The target is a DUF7739 domain-containing protein from Actinomycetes.

Target sequence: MSWTISNGTTEIRRSYSSIDYLGQQIARVLKGSDWRTVSPLFARRTDCYFDVSPRDAGRMASSLRKAAGHRLMPPDWAKLAAELANAAQCAAASRQPWEWR

Starting nanobody sequence: DVQLVESGGGLVQAGGSLRLSCAASGFTLSGFFMYWGRQAPGKGREWVSGIHSDVDLKAYAKSVKGRFTISRDNAKNTLYLQMNNLKPEDTALYYCARSKNWLSDDTYWGQGTQVTVSS

A model of the two together, with the target as the first chain:
């Protein structure tokens, strides 16, 4: 099972397990409001689709970028976090919902 | 006392629309994860749609995505479900629920409002 993550322009396809592992890595390096902002992406029902508003996708992009740049973030997971941050930022900039299917 | 009171149900023809409301009292909606569930006769409860407490993240069961829209009005302490393009299989008792967190199977449920979709 995999997520298809779309901002209306590009798609990212990643397995449920890859996204779960990413969430675990981000939880180790983010604190407080940054973690609370992105944690809904990683603690959701797998039998559903969800949308994030452009405004909150932009907030998530900022927090995901902090995780990607953290000195304790493993390089492969840092790359995925940055890819998600870029996709979320594009959704915000184009005023499109950020969709996970 | 925590209460959830659903309204807006009724009889509608297939293809029609209804908007359900869930008036909350005894707590502030914005502090909780809120969702709609439904139960058709002779079936178990089915999760339908949920909305996150702090971010505008809205989730939908695959069977209703694109037809149903969840929303909340924090000033009125009310949760909504806009249901469009209704189908006979949407016939059910619809109820709203409050949960402590996104992962919890918790907790308070309203009494429900009946939605009946005729073909």
């Amino acid at each position: 099972m995999s997520w298809t993550i779309s901002n209306g322009t590009t798609e990212i396809r990643r397995s449920y397990s890859s996204i779960d592992y990413l969430g675990q890595q981000i939880a180790r390096v983010l604190k407080g409001s940054d973690w609370r902002t992105v944690s809904p992406l990683f603690a959701r029902r797998t039998d559903c689709y969800f949308d994030v508003s452009p405004r909150d996708a932009g907030r998530m992009a900022s927090s995901l970028r902090k995780a990607a740049g953290h000195r304790l973030m493993p390089p492969d997971w840092a790359k995925l976090a940055a890819e998600l941050a870029n996709a979320a930022q594009c959704a915000a900039a184009s005023r499109q919902p950020w969709e996970w299917r | 006392d925590v209460q959830l009171v659903e309204s807006g149900g009724g009889l509608v023809q297939a293809g029609g629309s209804l908007r359900l409301s869930c008036a909350a009292s005894g707590f502030t909606l914005s502090g909780f994860f809120m969702y709609w569930g439904r139960q058709a006769p002779g079936k178990g409860r089915e999760w339908v749609s949920g909305i996150h407490s702090d971010v505008d993240l809205k989730a939908y069961a695959k069977s209703v995505k694109g037809r149903f829209t969840i929303s909340r009005d924090n000033a009125k302490n009310t949760l909504y479900l806009q249901m469009n393009n209704l189908k006979p299989e949407d016939t059910a008792l619809y109820y709203c629920a409050r949960s402590k967190n996104w992962l919890s199977d918790d907790t308070y449920w309203g009494q429900g409002t009946q939605v009946t979709v005729s073909s």

All structures here are computed rather than measured, so every effect on binding is a prediction.

Round 1 makes V55A+L103I in the starting nanobody, the first template. V55 in CDR2 rests against target P40 and D56, while L103 in CDR3 grazes target A43. This binder should bind far less avidly than the template. It has no reliable pose; alanine may be too small to replace valine, but the two substitutions cannot be separated.

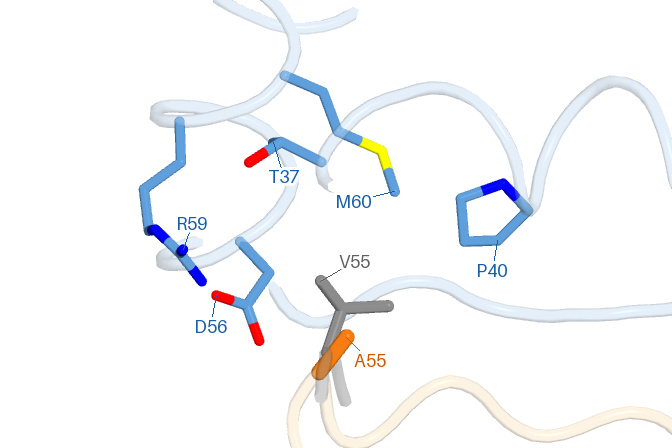
V55A is shown with the old side chain gray, the new one orange, and target residues including P40 and D56 blue. The close-ups each come from a single predicted structure, whose polar contacts are dashed; some don't hold up in repeat predictions, and the text doesn't count them.

Round 2 tests V55I+L57P+L103Y, changing the same two positions and L57, which lies against target P40, F50 and V52. Predicted affinity decreases sharply. No dependable complex emerges, possibly because proline distorts the CDR2 backbone where it pairs with a target strand.

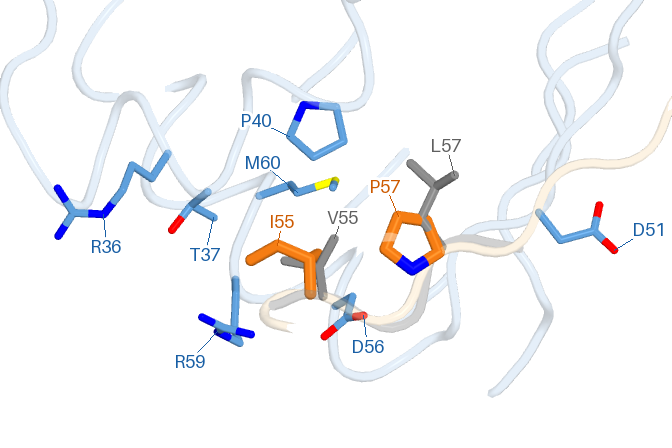
V55I and L57P are shown near target P40, D51 and D56.

Round 3 introduces H52I+L57M at two CDR2 residues that both touch target P40. The computed effect on binding is strongly negative. The binder cannot be placed with confidence, which may reflect a poorer fit around that proline from either substitution.

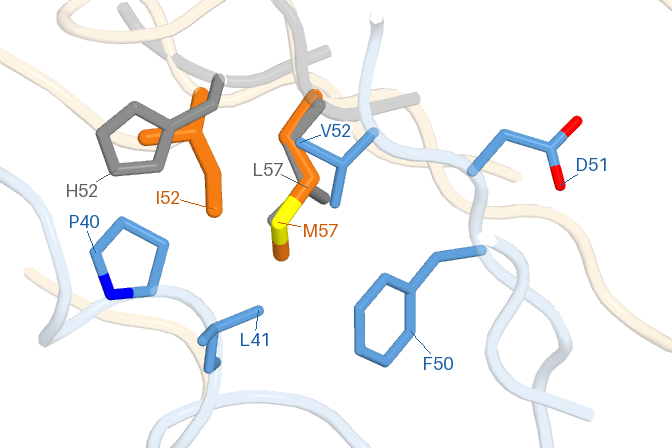
H52I and L57M are shown with target P40, F50 and V52.

Round 4 makes K58R in CDR2, where the lysine shares a backbone hydrogen bond with target D51. The model says this strengthens the interface, and the variant becomes the template. Arginine keeps the same bond and adds no contact, so the contacts do not explain the gain.

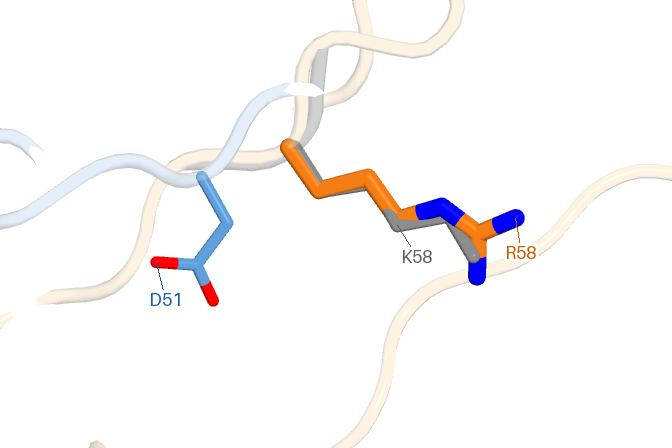
K58R is shown beside target D51.

Round 5 examines D56H. Binder D56 touches target S53, pairs with its backbone, and makes a backbone hydrogen bond to target D56. The predicted result is a large loss of binding relative to the template. No reliable pose remains, suggesting that aspartate helps shape this loop even though its hydrogen bonds use the main chain.

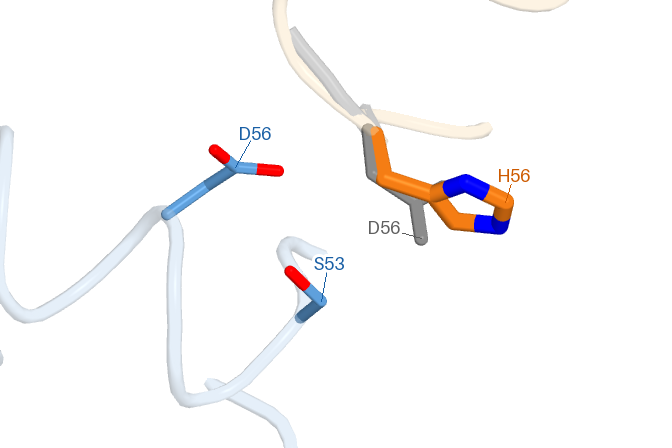
Binder D56H is shown with target S53 and D56.

Round 6 considers V55Y, at a valine that now contacts target P40, D56 and M60. Relative to the template, modeled affinity is greatly lowered. The binding mode is uncertain, and the aromatic ring is probably too bulky for this spot.

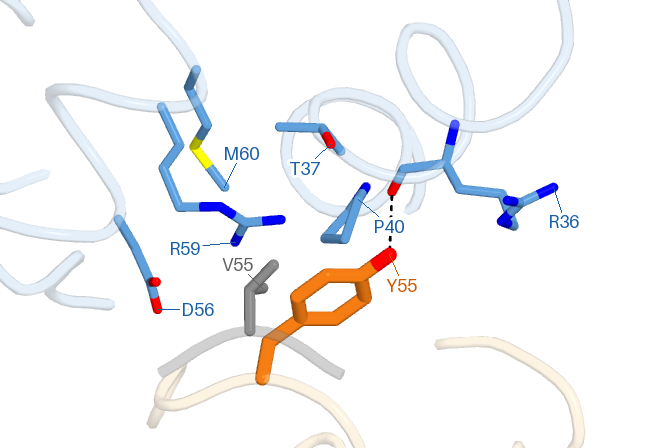
V55Y is shown among target T37, P40, D56 and M60.

Round 7 combines H52W+R58K+K100L. H52 touches target P40, R58 pairs with the backbone of target D51, and K100 in CDR3 has no stable target contact. The variant should bind much less avidly than the template. No clear pose is found. Restoring lysine undoes the round 4 substitution, and tryptophan may also crowd target P40.

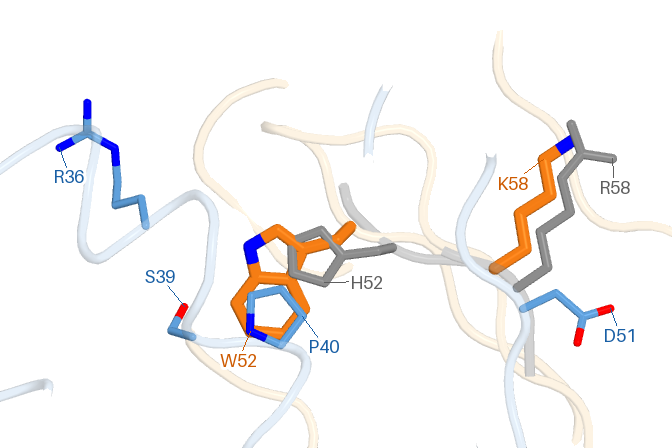
H52W and R58K are shown with target S39, P40 and D51.

Round 8 applies V55S+D56F+R58L, altering the valine beside target P40 and M60 and the residues that pair with target S53 and D51. Computed affinity falls steeply. Without a trustworthy complex the cause is unclear, though lost nonpolar contact and a disturbed loop are both plausible.

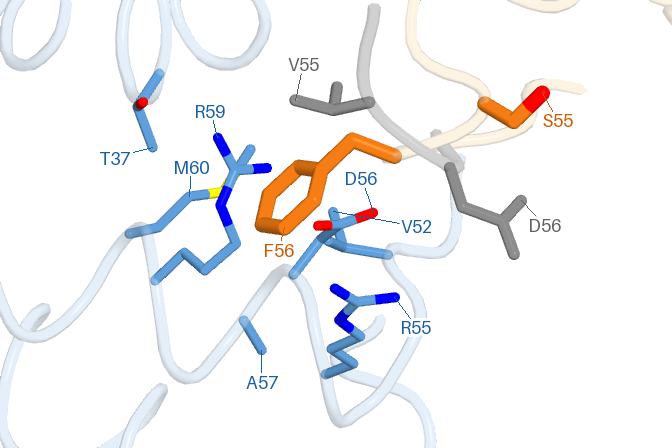
Binder V55S and D56F are shown near target T37, D56, R59 and M60.

Round 9 tests V55M, again replacing the valine against target P40, D56 and M60. The expected effect on binding is negative. Methionine keeps those partners and reaches target T37, while binder W102 and L103 gain contacts with target P40 and R45, respectively. The added contacts bring no net benefit, perhaps because a long, flexible side chain costs more to hold in place than valine.

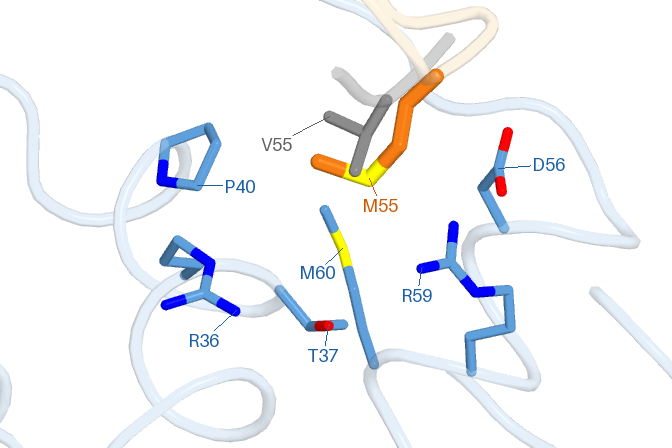
V55M is shown with target T37, P40, D56 and M60.

Round 10 introduces H52F+R58H, at the histidine touching target P40 and the arginine bonded to target D51. According to the model, the interface weakens severely. The pose is unresolved. As in rounds 3 and 7, a large hydrophobic residue at binder position 52 may fit poorly, although none of these rounds isolates it.

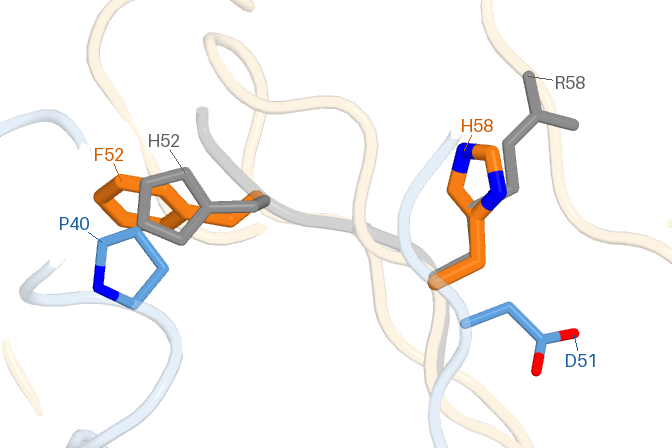
H52F and R58H are shown with target P40 and D51.

Round 11 examines D56T+A59L in CDR2, where D56 pairs with target S53 and A59 sits against target F50. The computed result is a large loss of binding against the template. No convincing complex forms; branched threonine might strain the backbone pairing, or leucine might lack room beside target F50.

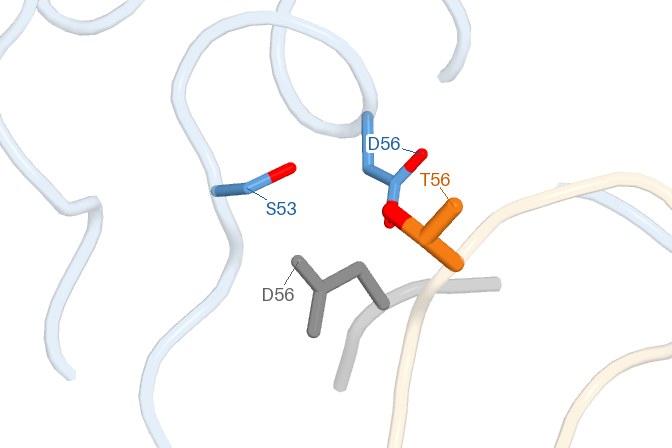
Binder D56T is shown with target S53 and D56.

Round 12 considers D54G+W102E. D54 in CDR2 has no persistent target contact, and W102 in CDR3 leans on target A43 and R45. Predicted affinity is raised, and both substitutions join the template. E102 contacts target R44 and R45, forming a salt bridge with the former and a hydrogen bond to the backbone of the latter. G54 brushes target R59, and binder L103 settles against target A43. Charge pairing with this basic patch is a plausible cause, but glycine's backbone freedom may also contribute.

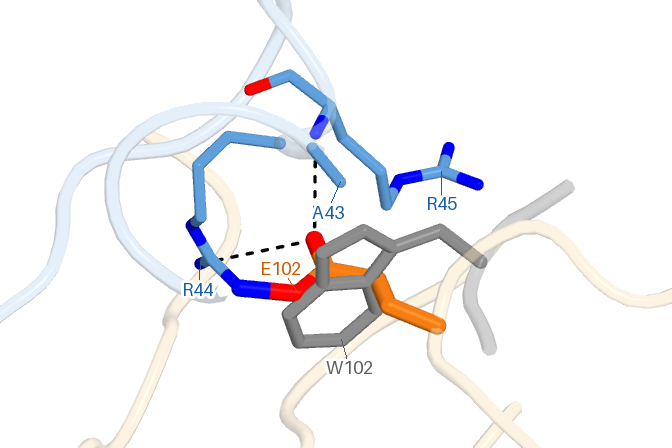
W102E is shown beside target A43, R44 and R45.

Round 13 combines D56E+L57R+L103I. Binder D56 pairs with target S53, L57 meets target P40, F50 and V52, and L103 touches target A43 and R45. This nanobody should bind far less avidly than the template. It has no reliable placement, and a likely contributor is the cost of putting charged arginine in a hydrophobic patch.

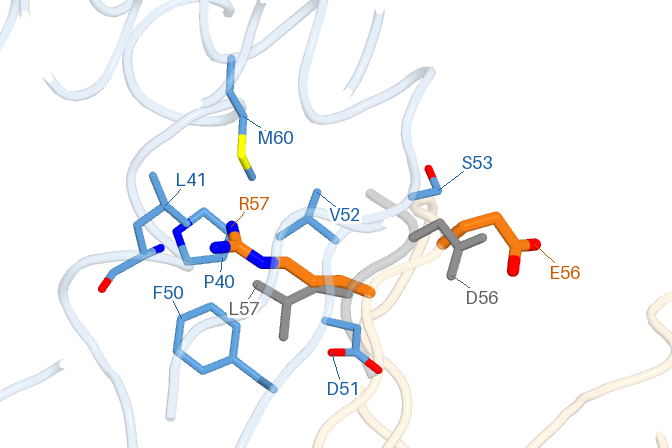
D56E and L57R are shown with target P40, F50, V52 and S53.

Round 14 makes F33Y+H52S+L103F. F33 in CDR1 has no stable target contact, H52 touches target P40 and now hydrogen bonds to target R44, and L103 rests on target A43 and R45. Modeled affinity increases, and all three substitutions are carried forward. F103 lies against target S39, F42 and A43, S52 still touches target P40, and Y33 stays out of steady contact.

Elsewhere, binder G54 and K62 gain backbone hydrogen bonds to target R59 and D47, respectively, binder V55 shifts from target P40 to T37, and binder E102 loses its contact and salt bridge with target R44. Aromatic packing on the target helix may outweigh these losses, but no single substitution can be credited.

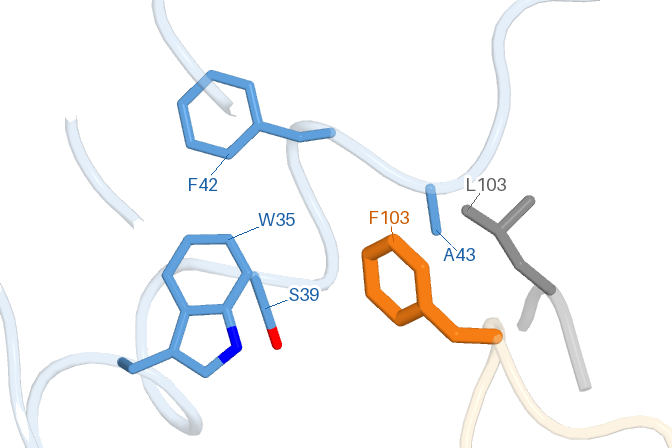
L103F is shown with target W35, S39, F42 and A43.

Round 15 tests K100E, reversing the charge of a residue with no lasting target contact. The predicted effect on binding is negative. Glutamate makes no steady contact either, and binder V55 regains target P40, so the contacts leave the loss unexplained.

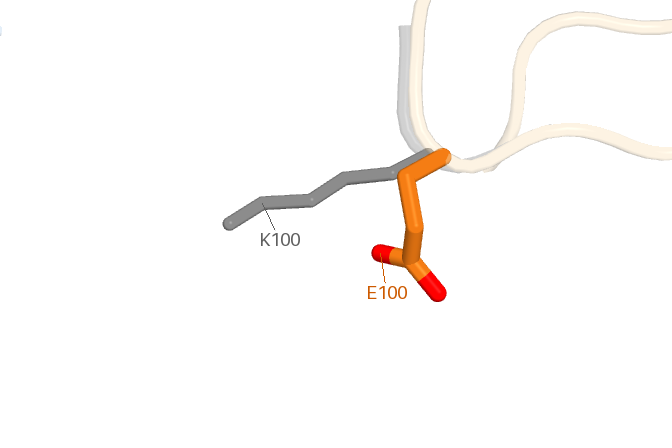
K100E is shown with no target residue close enough to draw.

Round 16 applies D56N+L57R+F103Q. Binder D56 pairs with target S53, L57 nestles among target P40, L41, F50 and V52, and F103 covers target S39, F42 and A43. The model indicates a much weaker interface. No dependable pose results, plausibly because polar side chains replace two hydrophobic anchors.

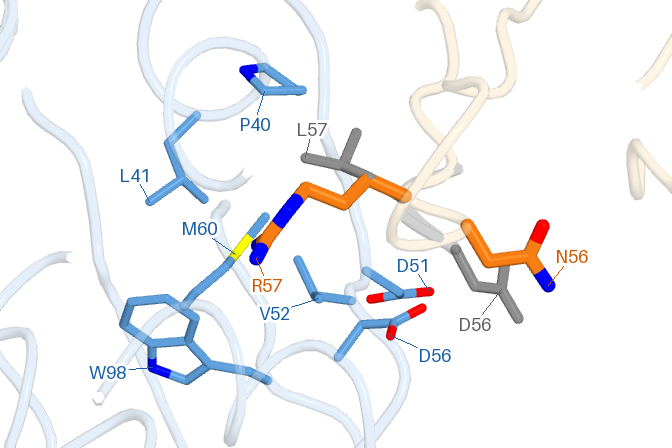
Binder D56N and L57R are shown near target P40, L41, V52 and D56.

Round 17 examines R58Y, at the arginine paired with the backbone of target D51. The expected result is a loss of binding relative to the template. The backbone bond survives, but binder D56 loses its packing against target S53 and approaches the like-charged target D56, while binder K65 moves away from target R101. Arginine may suit this acidic neighborhood better than tyrosine does.

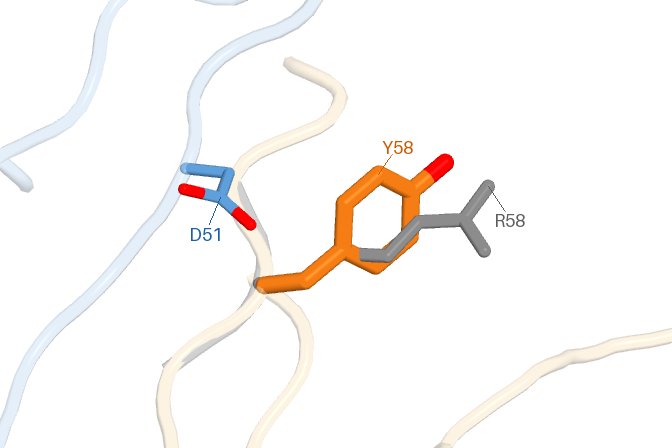
R58Y is shown beside target D51.

The best design overall is the round 14 variant, which carries F33Y+H52S+D54G+K58R+W102E+L103F. It has a confidently modeled interface and is predicted to bind far better than the starting nanobody.

Final sequence: DVQLVESGGGLVQAGGSLRLSCAASGFTLSGFYMYWGRQAPGKGREWVSGISSGVDLRAYAKSVKGRFTISRDNAKNTLYLQMNNLKPEDTALYYCARSKNEFSDDTYWGQGTQVTVSS

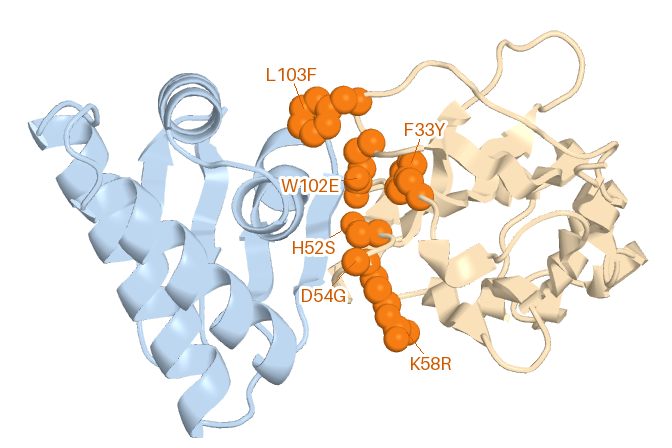
The whole final complex is shown with the target pale blue, the binder pale orange, and side chains that differ from the start as orange spheres.

Against this target, the predictions favor a binder whose CDR2 and adjoining framework run along a target strand. Binder D56, R58, Y60 and K62 pair through their backbones with target S53, D51, Y49 and D47, respectively, while framework W47 and K65 rest on target C48 and Y49. Side chains matter even where the backbone does the bonding: single substitutions support aspartate at binder position 56 and arginine at 58, as well as compact valine at 55 and lysine over glutamate at 100.

Combined substitutions give less direct support for leucine at binder position 57 in the hydrophobic patch, small residues at 52, 54 and 59, glutamate at 102, and phenylalanine at 103 against the target helix. E102 ends up against target P40 and A43, so its earlier salt bridge appears dispensable. The predictions disfavor long or bulky side chains at 55 and replacement of binder D56, and, more tentatively, arginine or proline at 57 and large hydrophobic residues at 52.